The starting design was a 63-residue minibinder whose third strand lay along a strand of its target, an Mth938-like domain-containing protein from Paracoccaceae. All structures and effects on binding were computed, not measured.

Target sequence: MSLLTEANFGASLPIDGYGPGFFRVAGEVHYGNLWLMADQKGDWGGLDDFAALEALSGQIDLLFVGTGPQLAHLPKPLVDALEARGIMCEPMATPTAARSYNVLLSEGRRVGCALLAMPEKV

Starting binder sequence: DFEDYKALEYLRKEGIEFEIIEDEDGDYYLSVFDNGEIEIFFLDLYSKEQVESVVKDYVEINR

Structure prediction before any mutation:
Amino acid sequence: MSLLTEANFGASLPIDGYGPGFFRVAGEVHYGNLWLMADQKGDWGGLDDFAALEALSGQIDLLFVGTGPQLAHLPKPLVDALEARGIMCEPMATPTAARSYNVLLSEGRRVGCALLAMPEKV
Amino acid sequence: DFEDYKALEYLRKEGIEFEIIEDEDGDYYLSVFDNGEIEIFFLDLYSKEQVESVVKDYVEINR
Repeated sequence: MSLLTEANFGASLPIDGYGPGFFRVAGEVHYGNLWLMADQKGDWGGLDDFAALEALSGQIDLLFVGTGPQLAHLPKPLVDALEARGIMCEPMATPTAARSYNVLLSEGRRVGCALLAMPEKV
Repeated sequence: DFEDYKALEYLRKEGIEFEIIEDEDGDYYLSVFDNGEIEIFFLDLYSKEQVESVVKDYVEINR
């Protein structure tokens, strides 16, 4: 039982760890790209999938976007679409984005993340 | 210093290979190699009790 984790995160879902092509979220393995906020998570279609992230409007103020093993630029249309809905995007390498999400989540911030999975050949 | 973390004791007890990694930004990670797979856990964001809890759950779920 992860009692200390529950005490720090409440009902929210932290990212425990990651590996090639997967994330571990509150003990559960998620394969492929991931969006995550508070007590919800789901599949993400990657940088071309606006709809999954637009649905977070009104629930978060800040979205960390994990772009894989290295920082990459986000498509401007994605950034514009999310900013129009009140969501600020912060691109980072995926490990950094996951780490930053955990920090702000633990502080009670209205934060989410959308992470490209790390490559299978790491 | 991470050597007194109970999380590492759980891994050693189960014979699970691990390594503590510092990245170029000075952030620390716990790299676990188990059953031919690698998983990276975060170290410097959490208390040692939080790391213990996450690793303990990992060991129990995967056994």

On that third strand, Ile38 rested against target Pro20, and Glu39 met target Phe22 and formed a salt bridge with target Arg24. Binder Ile40 shared a backbone hydrogen bond with target Tyr18, while binder Phe42 lay against target Tyr18, Ala98 and Arg99. Binder Asp27 and Asp44 both formed salt bridges with that arginine, which sat in a helix. In the binder loop after the strand, Leu45 touched target Arg99 and Val103, and Tyr46 touched target Phe9. The binder's second helix added contacts, including with target Asp16 and Arg24. Each trial mutated the incumbent, meaning the best binder design up to that point.

Trial 1 introduced p.Glu39Lys and p.Asn62Ser, and predicted binding was far weaker. The variant could not be placed reliably on the target. Binder Glu39 had paired with target Arg24, whereas Asn62, in the second helix, had no consistent partner, so putting a positive charge beside the arginine was the likelier cause.

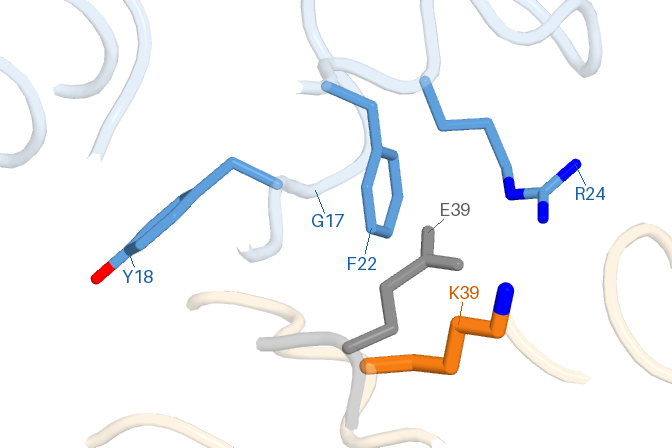
Mutation p.Glu39Lys overlaid on the incumbent's pose, with the old side chain gray, the new one orange, and target Gly17, Tyr18, Phe22 and Arg24 blue. In every panel, a dashed line is a polar contact in that particular model; only those that persist from model to model count as bonds in the text.

Trial 2 combined p.Ile38Val, p.Tyr46Phe and p.Lys48Glu; predicted affinity was higher, and the variant became the incumbent. Binder Val38 still met target Pro20. Phe46 stayed against target Phe9 but lacked the tyrosine's hydrogen bonds to target Asn102 and the Ile15 backbone, and binder Leu45 now reached Asn102. Position 48, in the second helix, remained uninvolved. The loop may have settled better without the hydroxyl, although no mutation was isolated.

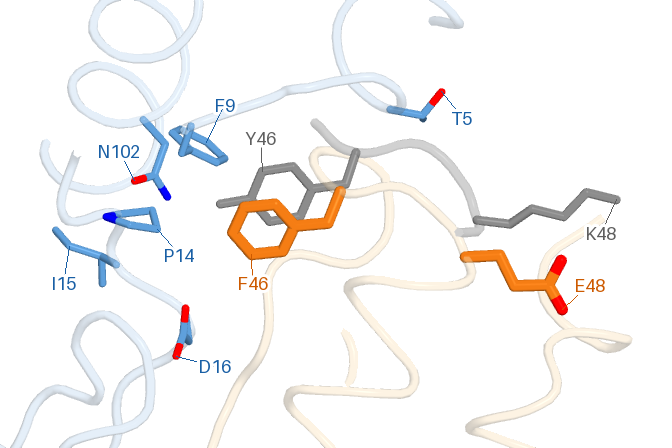
Mutations p.Tyr46Phe and p.Lys48Glu, with target residues including Phe9, Ile15 and Asn102.

In trial 3, p.Phe42Pro, p.Phe46Trp and p.Ser47Thr had a strongly negative predicted effect. No dependable binding arrangement emerged. Binder Phe42 had spanned the target's strand and helix, Phe46 had met target Phe9, and Ser47 had lacked a regular partner. Proline removed both an aromatic ring and a backbone NH, plausibly disrupting the strand, though the bulky tryptophan may also have contributed.

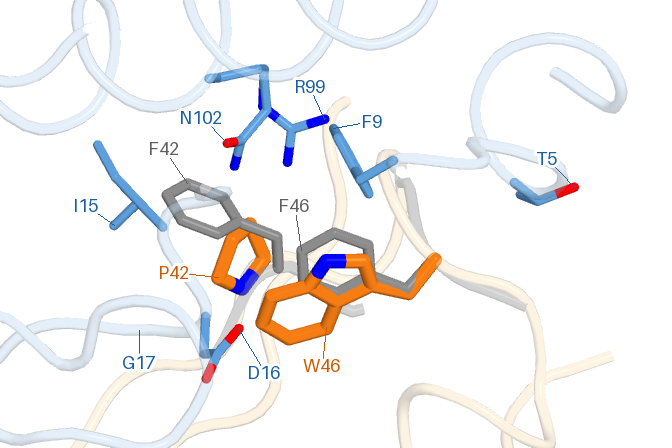
Mutations p.Phe42Pro and p.Phe46Trp overlaid on the incumbent's pose, near target Phe9, Ile15, Asp16 and Arg99.

Trial 4 tested p.Ile61Asn alone, which gave stronger predicted binding and was carried forward. Near the end of the binder's second helix, Ile61 had only grazed target Arg24 and Gly27, and Asn61 made no lasting contact. Elsewhere, binder Phe42 gained a backbone hydrogen bond with target Asp16, and binder Asn62 bonded to the backbone of target Gly27. The benefit thus seemed indirect, perhaps reflecting better seating once an underused hydrophobic side chain was gone.

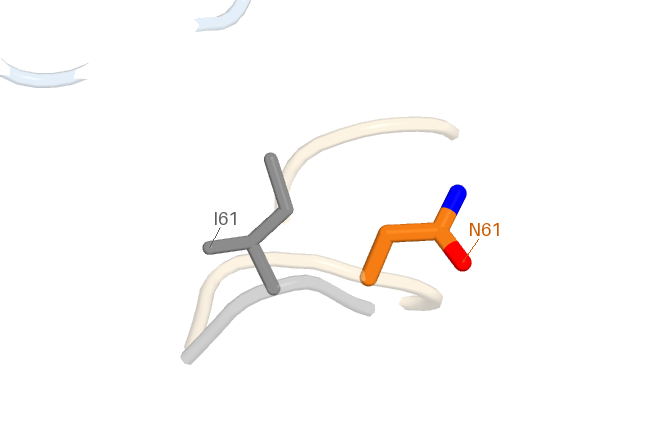
Mutation p.Ile61Asn, with the previous binder overlaid on the new pose and no target residue near enough to draw.

The variant in trial 5, carrying p.Tyr28Phe, p.Val38Ser and p.Phe41Leu, was expected to be a weaker binder. Where binder Val38 had rested on target Pro20, serine merely brushed that region. Phe28, in the second strand, skimmed target Arg99, Leu41 lost the phenylalanine's faint touch on target Arg24, and binder Asn62 released target Gly27. Reduced nonpolar contact at position 38 and loss of the ring at 41 were both plausible causes.

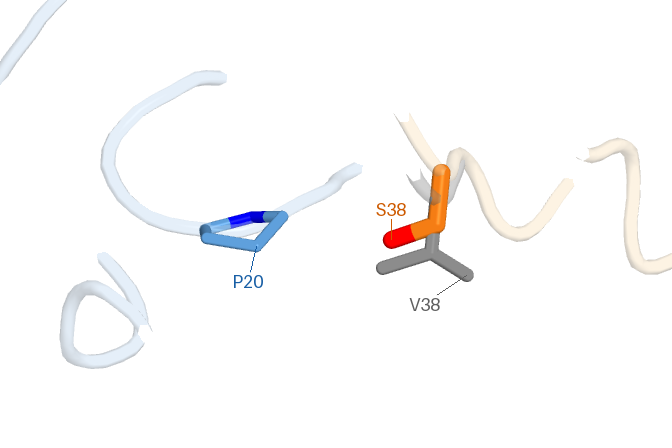
Mutation p.Val38Ser beside target Pro20.

Trial 6 paired p.Ile40Phe with p.Tyr58Phe; the predicted effect was positive, and both entered the incumbent. Binder Phe40 preserved the backbone bond and packing with target Tyr18, while Phe58, in the second helix, touched target Arg24 more lightly than tyrosine had. The binder shifted, bringing Leu45 into packing and backbone bonding with target Ala7 and Phe46 against target Pro14, while Asn62 lost its bond to target Gly27. The new loop contacts may have accounted for the gain.

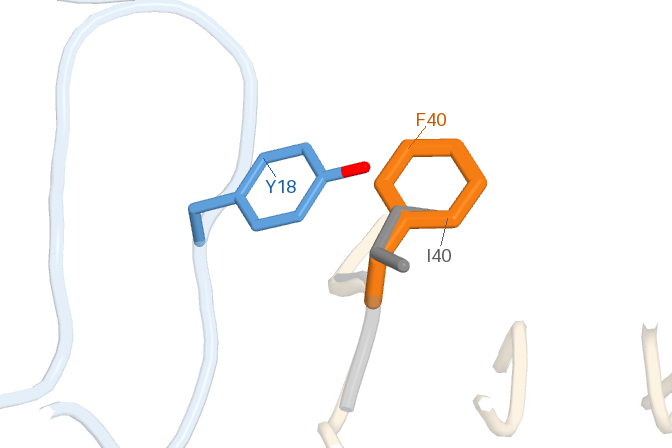
Mutation p.Ile40Phe beside target Tyr18.

With p.Phe40Tyr and p.Asp44Glu in trial 7, predicted affinity was much lower. Binder Tyr40 retained neither the backbone bond nor the packing with target Tyr18. Loop position 44 had no persistent contact in either this variant or the incumbent. That pattern suggested the added hydroxyl was poorly accommodated where the strands paired, without excluding an effect of the longer acid.

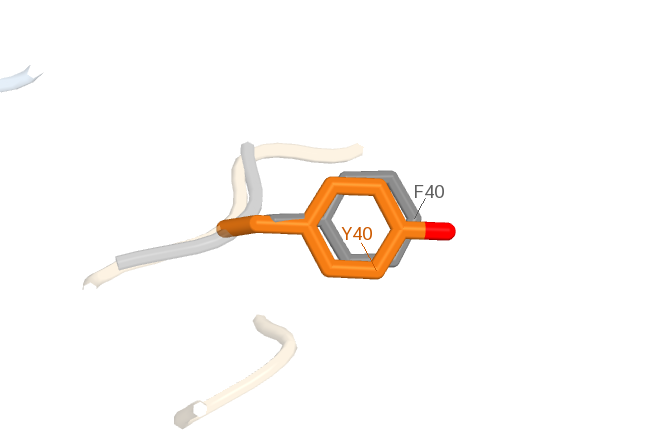
Mutation p.Phe40Tyr, with the previous binder overlaid on the new pose and no target residue within drawing range.

Trial 8 brought in p.Asp27Glu and p.Phe42Asn, and predicted binding was much weaker. The variant's placement was uncertain. Binder Asp27 had formed a salt bridge with target Arg99, and binder Phe42 had contacted target Ile15, Gly17, Tyr18, Ala98 and Arg99. A small polar amide probably could not cover that surface, and lengthening the acid may have disturbed the salt bridge.

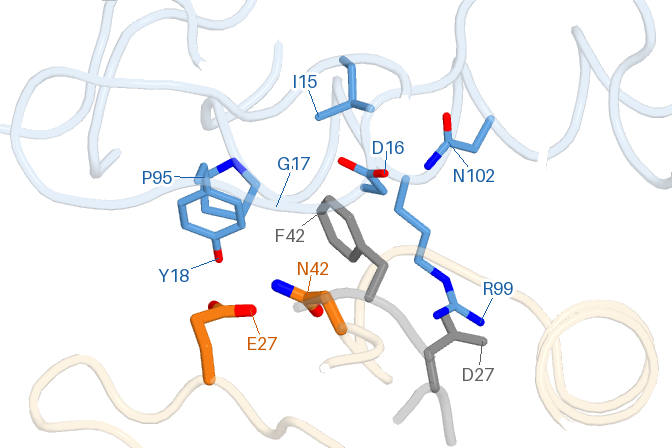
Mutations p.Phe42Asn and p.Asp27Glu, with target residues including Ile15, Tyr18 and Arg99.

For p.Phe40Val and p.Phe42His, in trial 9, the predicted effect was large and negative. Both phenylalanines had touched target Tyr18 and made backbone bonds to its strand, but the variant yielded no trustworthy pose for comparison. Histidine, although aromatic, may have been too small and polar for binder position 42; the valine's share could not be separated here.

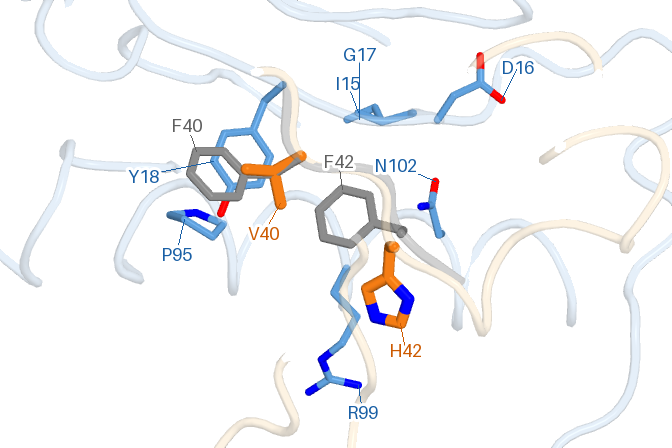
Mutations p.Phe42His and p.Phe40Val overlaid on the incumbent's pose, near target Ile15, Tyr18 and Arg99.

Trial 10 applied p.Asp25Glu and p.Phe40Ile, giving higher predicted affinity and a new incumbent. The restored Ile40 engaged target Tyr18 as phenylalanine had, and binder loop position 25 had no stable contact before or after. Binder Leu45 left target Ala7 for Arg99, the backbone of binder Tyr28 hydrogen-bonded to that arginine, and Phe46 gained target Ile15. Fuller engagement of the arginine may have outweighed the contacts given up.

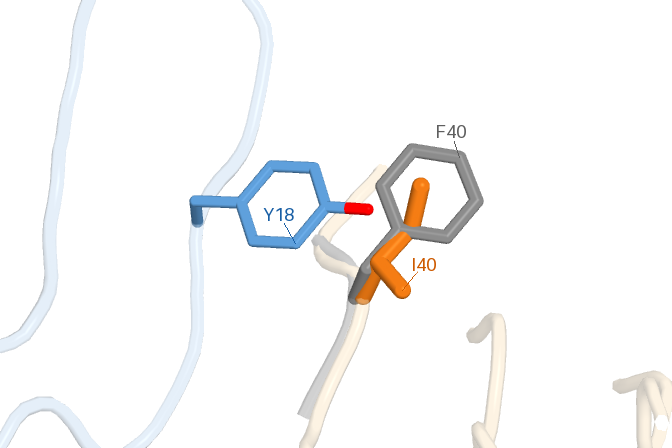
Mutation p.Phe40Ile beside target Tyr18.

In trial 11, p.Ile40Val, p.Phe46Leu and p.Glu49Gln left predicted affinity essentially unchanged, and the incumbent stood. Binder Val40 kept both interactions with target Tyr18, which pointed to histidine as the likelier problem in trial 9. Phe46 had touched target Phe9, Pro14, Ile15 and Asp16, but leucine retained only Asp16. Binder Tyr28 lost its bond to target Arg99, and helix position 49 stayed out of steady contact. The contacts did not explain why these losses were tolerated.

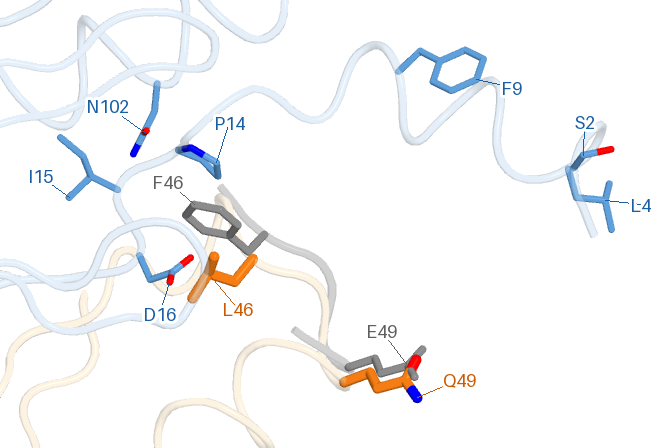
Mutations p.Phe46Leu and p.Glu49Gln, with target residues including Phe9, Pro14, Ile15 and Asp16.

Trial 12 combined p.Phe41Ile and p.Phe58Tyr in a variant expected to be a far weaker binder. Binder Ile41 still grazed target Asp16 and Gly17 but no longer Arg24, position 58 brushed target Arg24 as before, and binder Tyr28 lost its bond to target Arg99. Such modest changes hardly explained the size of the drop. The ring at 41 might have supported the binder's own structure.

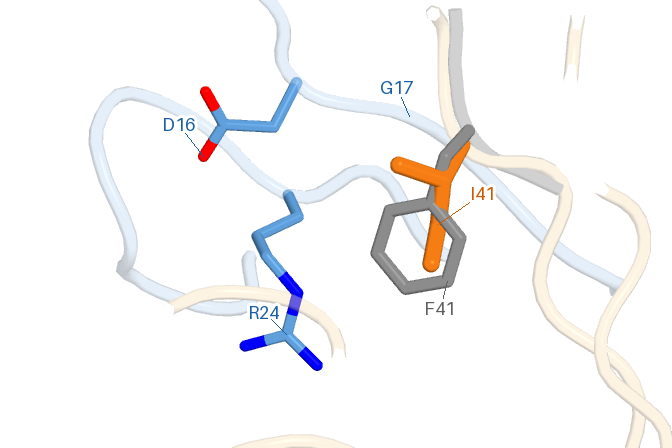
Mutation p.Phe41Ile near target Asp16, Gly17 and Arg24.

After p.Tyr29Ile and p.Leu45Ala in trial 13, predicted binding was weaker. Isoleucine, in the binder's second strand, could not reproduce the tyrosine's hydrogen bond to target Arg99. Ala45 gave up the leucine's packing against target Arg99 and Asn102 and only skimmed target Phe9. Binder Asp23 gained a salt bridge to the arginine, but binder Asp44 and Tyr28 lost their bonds to it, and Phe42 lost packing with target Asp16. The thinner network around the arginine was a likely cause.

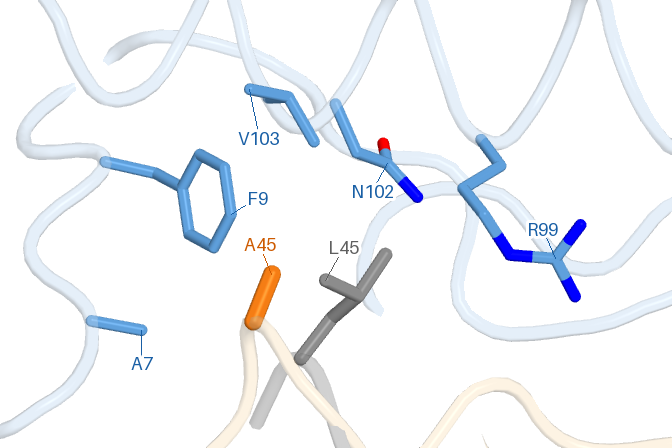
Mutation p.Leu45Ala, with target residues including Phe9, Arg99 and Asn102.

Trial 14 introduced p.Ile40Lys, p.Leu45Trp and p.Asp57Gln, and predicted affinity was far lower. Binder Lys40 maintained the pairing with target Tyr18, and Trp45 added target Phe9 and Val103 to the leucine's partners. In the second helix, Gln57 replaced a salt bridge to target Arg24 with a hydrogen bond. Binder Glu25 reached target Arg99, but binder Tyr28 and Tyr29 lost their bonds to it, and Phe42 lost packing with target Asp16. Extra bulk apparently did not compensate for lost polar interactions or a more positive binder facing target arginines.

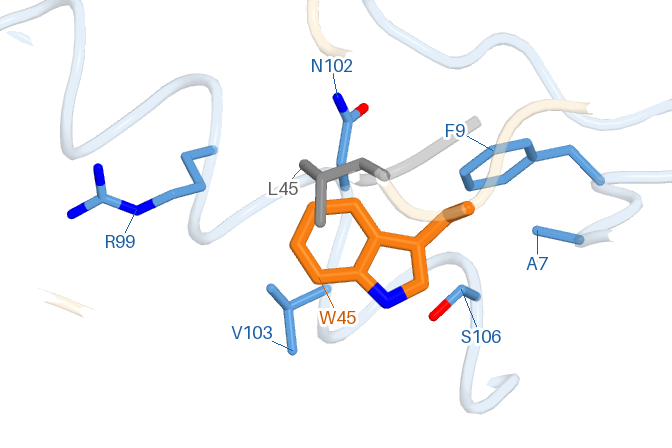
Mutation p.Leu45Trp, with target residues including Phe9, Arg99, Asn102 and Val103.

In trial 15, p.Val38Ile and p.Phe46Trp produced much weaker predicted binding. The binder adopted a different pose: position 38 moved from target Pro20 to Gly19 and Phe22, and Trp46 lay against target Asp16 and Arg24, away from Phe9, Pro14 and Ile15. Since isoleucine had fitted against Pro20 in the starting design, an oversized indole was the more probable source of the displacement.

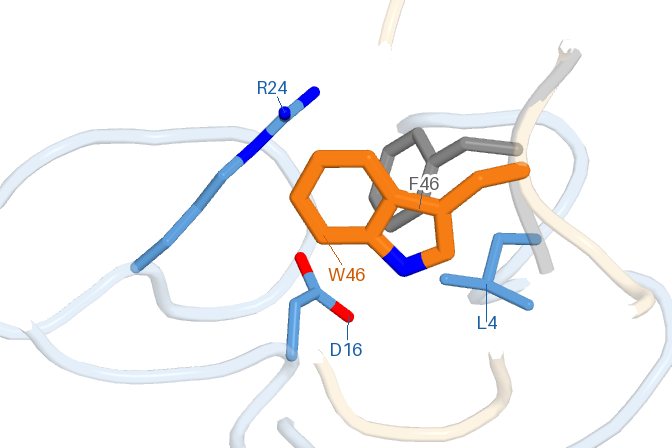
Mutation p.Phe46Trp, with the previous binder overlaid on the new pose, near target Leu4, Asp16 and Arg24.

Trial 16 tested p.Phe41His alone, and the predicted effect was strongly negative. Like phenylalanine, histidine made only glancing contact with target Asp16 and Gly17, and it no longer brushed Arg24. The pose shifted, however: binder Phe42 lost its backbone bond with target Asp16 and its packing with Gly17, and binder Leu45 left target Arg99. This suggested that Phe41 helped hold neighboring binder residues in position.

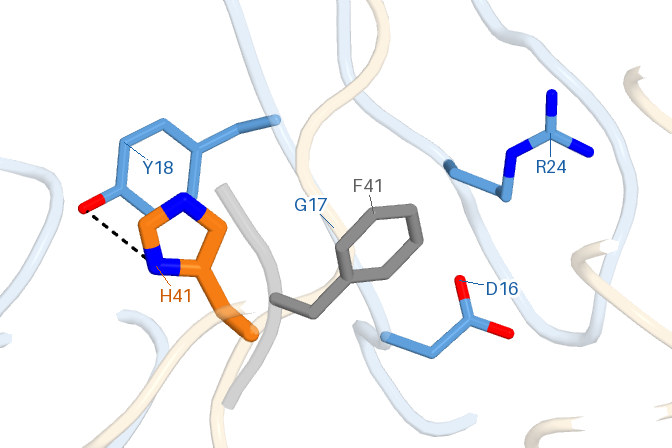
Mutation p.Phe41His near target Asp16, Gly17, Tyr18 and Arg24.

The best design overall was the incumbent from trial 10, which differed from the start by p.Asp25Glu, p.Ile38Val, p.Tyr46Phe, p.Lys48Glu, p.Tyr58Phe and p.Ile61Asn. Its interface was modelled with confidence, and its predicted binding was far stronger than that of the starting design.

Final binder sequence: DFEDYKALEYLRKEGIEFEIIEDEEGDYYLSVFDNGEVEIFFLDLFSEEQVESVVKDFVENNR

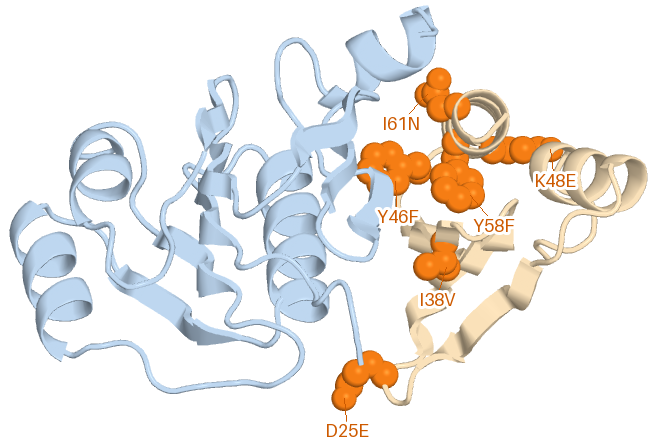
The final complex, with the target pale blue, the binder pale orange, and side chains that differ from the start as orange spheres.

Overall, the predictions favored a binder strand paired through the backbones of positions 40 and 42 with target Tyr18 and Asp16. They favored phenylalanine at 42, bridging the target's strand and helix, and at 41, despite its slight direct contact. Nonpolar residues suited the surrounding binder positions: valine at 38, isoleucine at 40 (with phenylalanine or valine tolerated), leucine at 45 and phenylalanine at 46 (with leucine tolerated). The target's arginines were best served by acidic and hydrogen-bonding partners, namely binder Glu39 and Asp57 for Arg24, and binder Asp27, Asp44, Tyr29 and the Tyr28 backbone for Arg99. In the second helix, asparagine was preferred to isoleucine at 61, and Phe58 accompanied higher predicted affinity.

The predictions disfavored binders with lysine at 39 or 40, tyrosine at 40, smaller or more polar residues at 41 or 42, serine at 38, alanine at 45, or tryptophan at 45 or 46. Only p.Ile61Asn and p.Phe41His were tested singly, so the remaining preferences were inferred from combined mutations.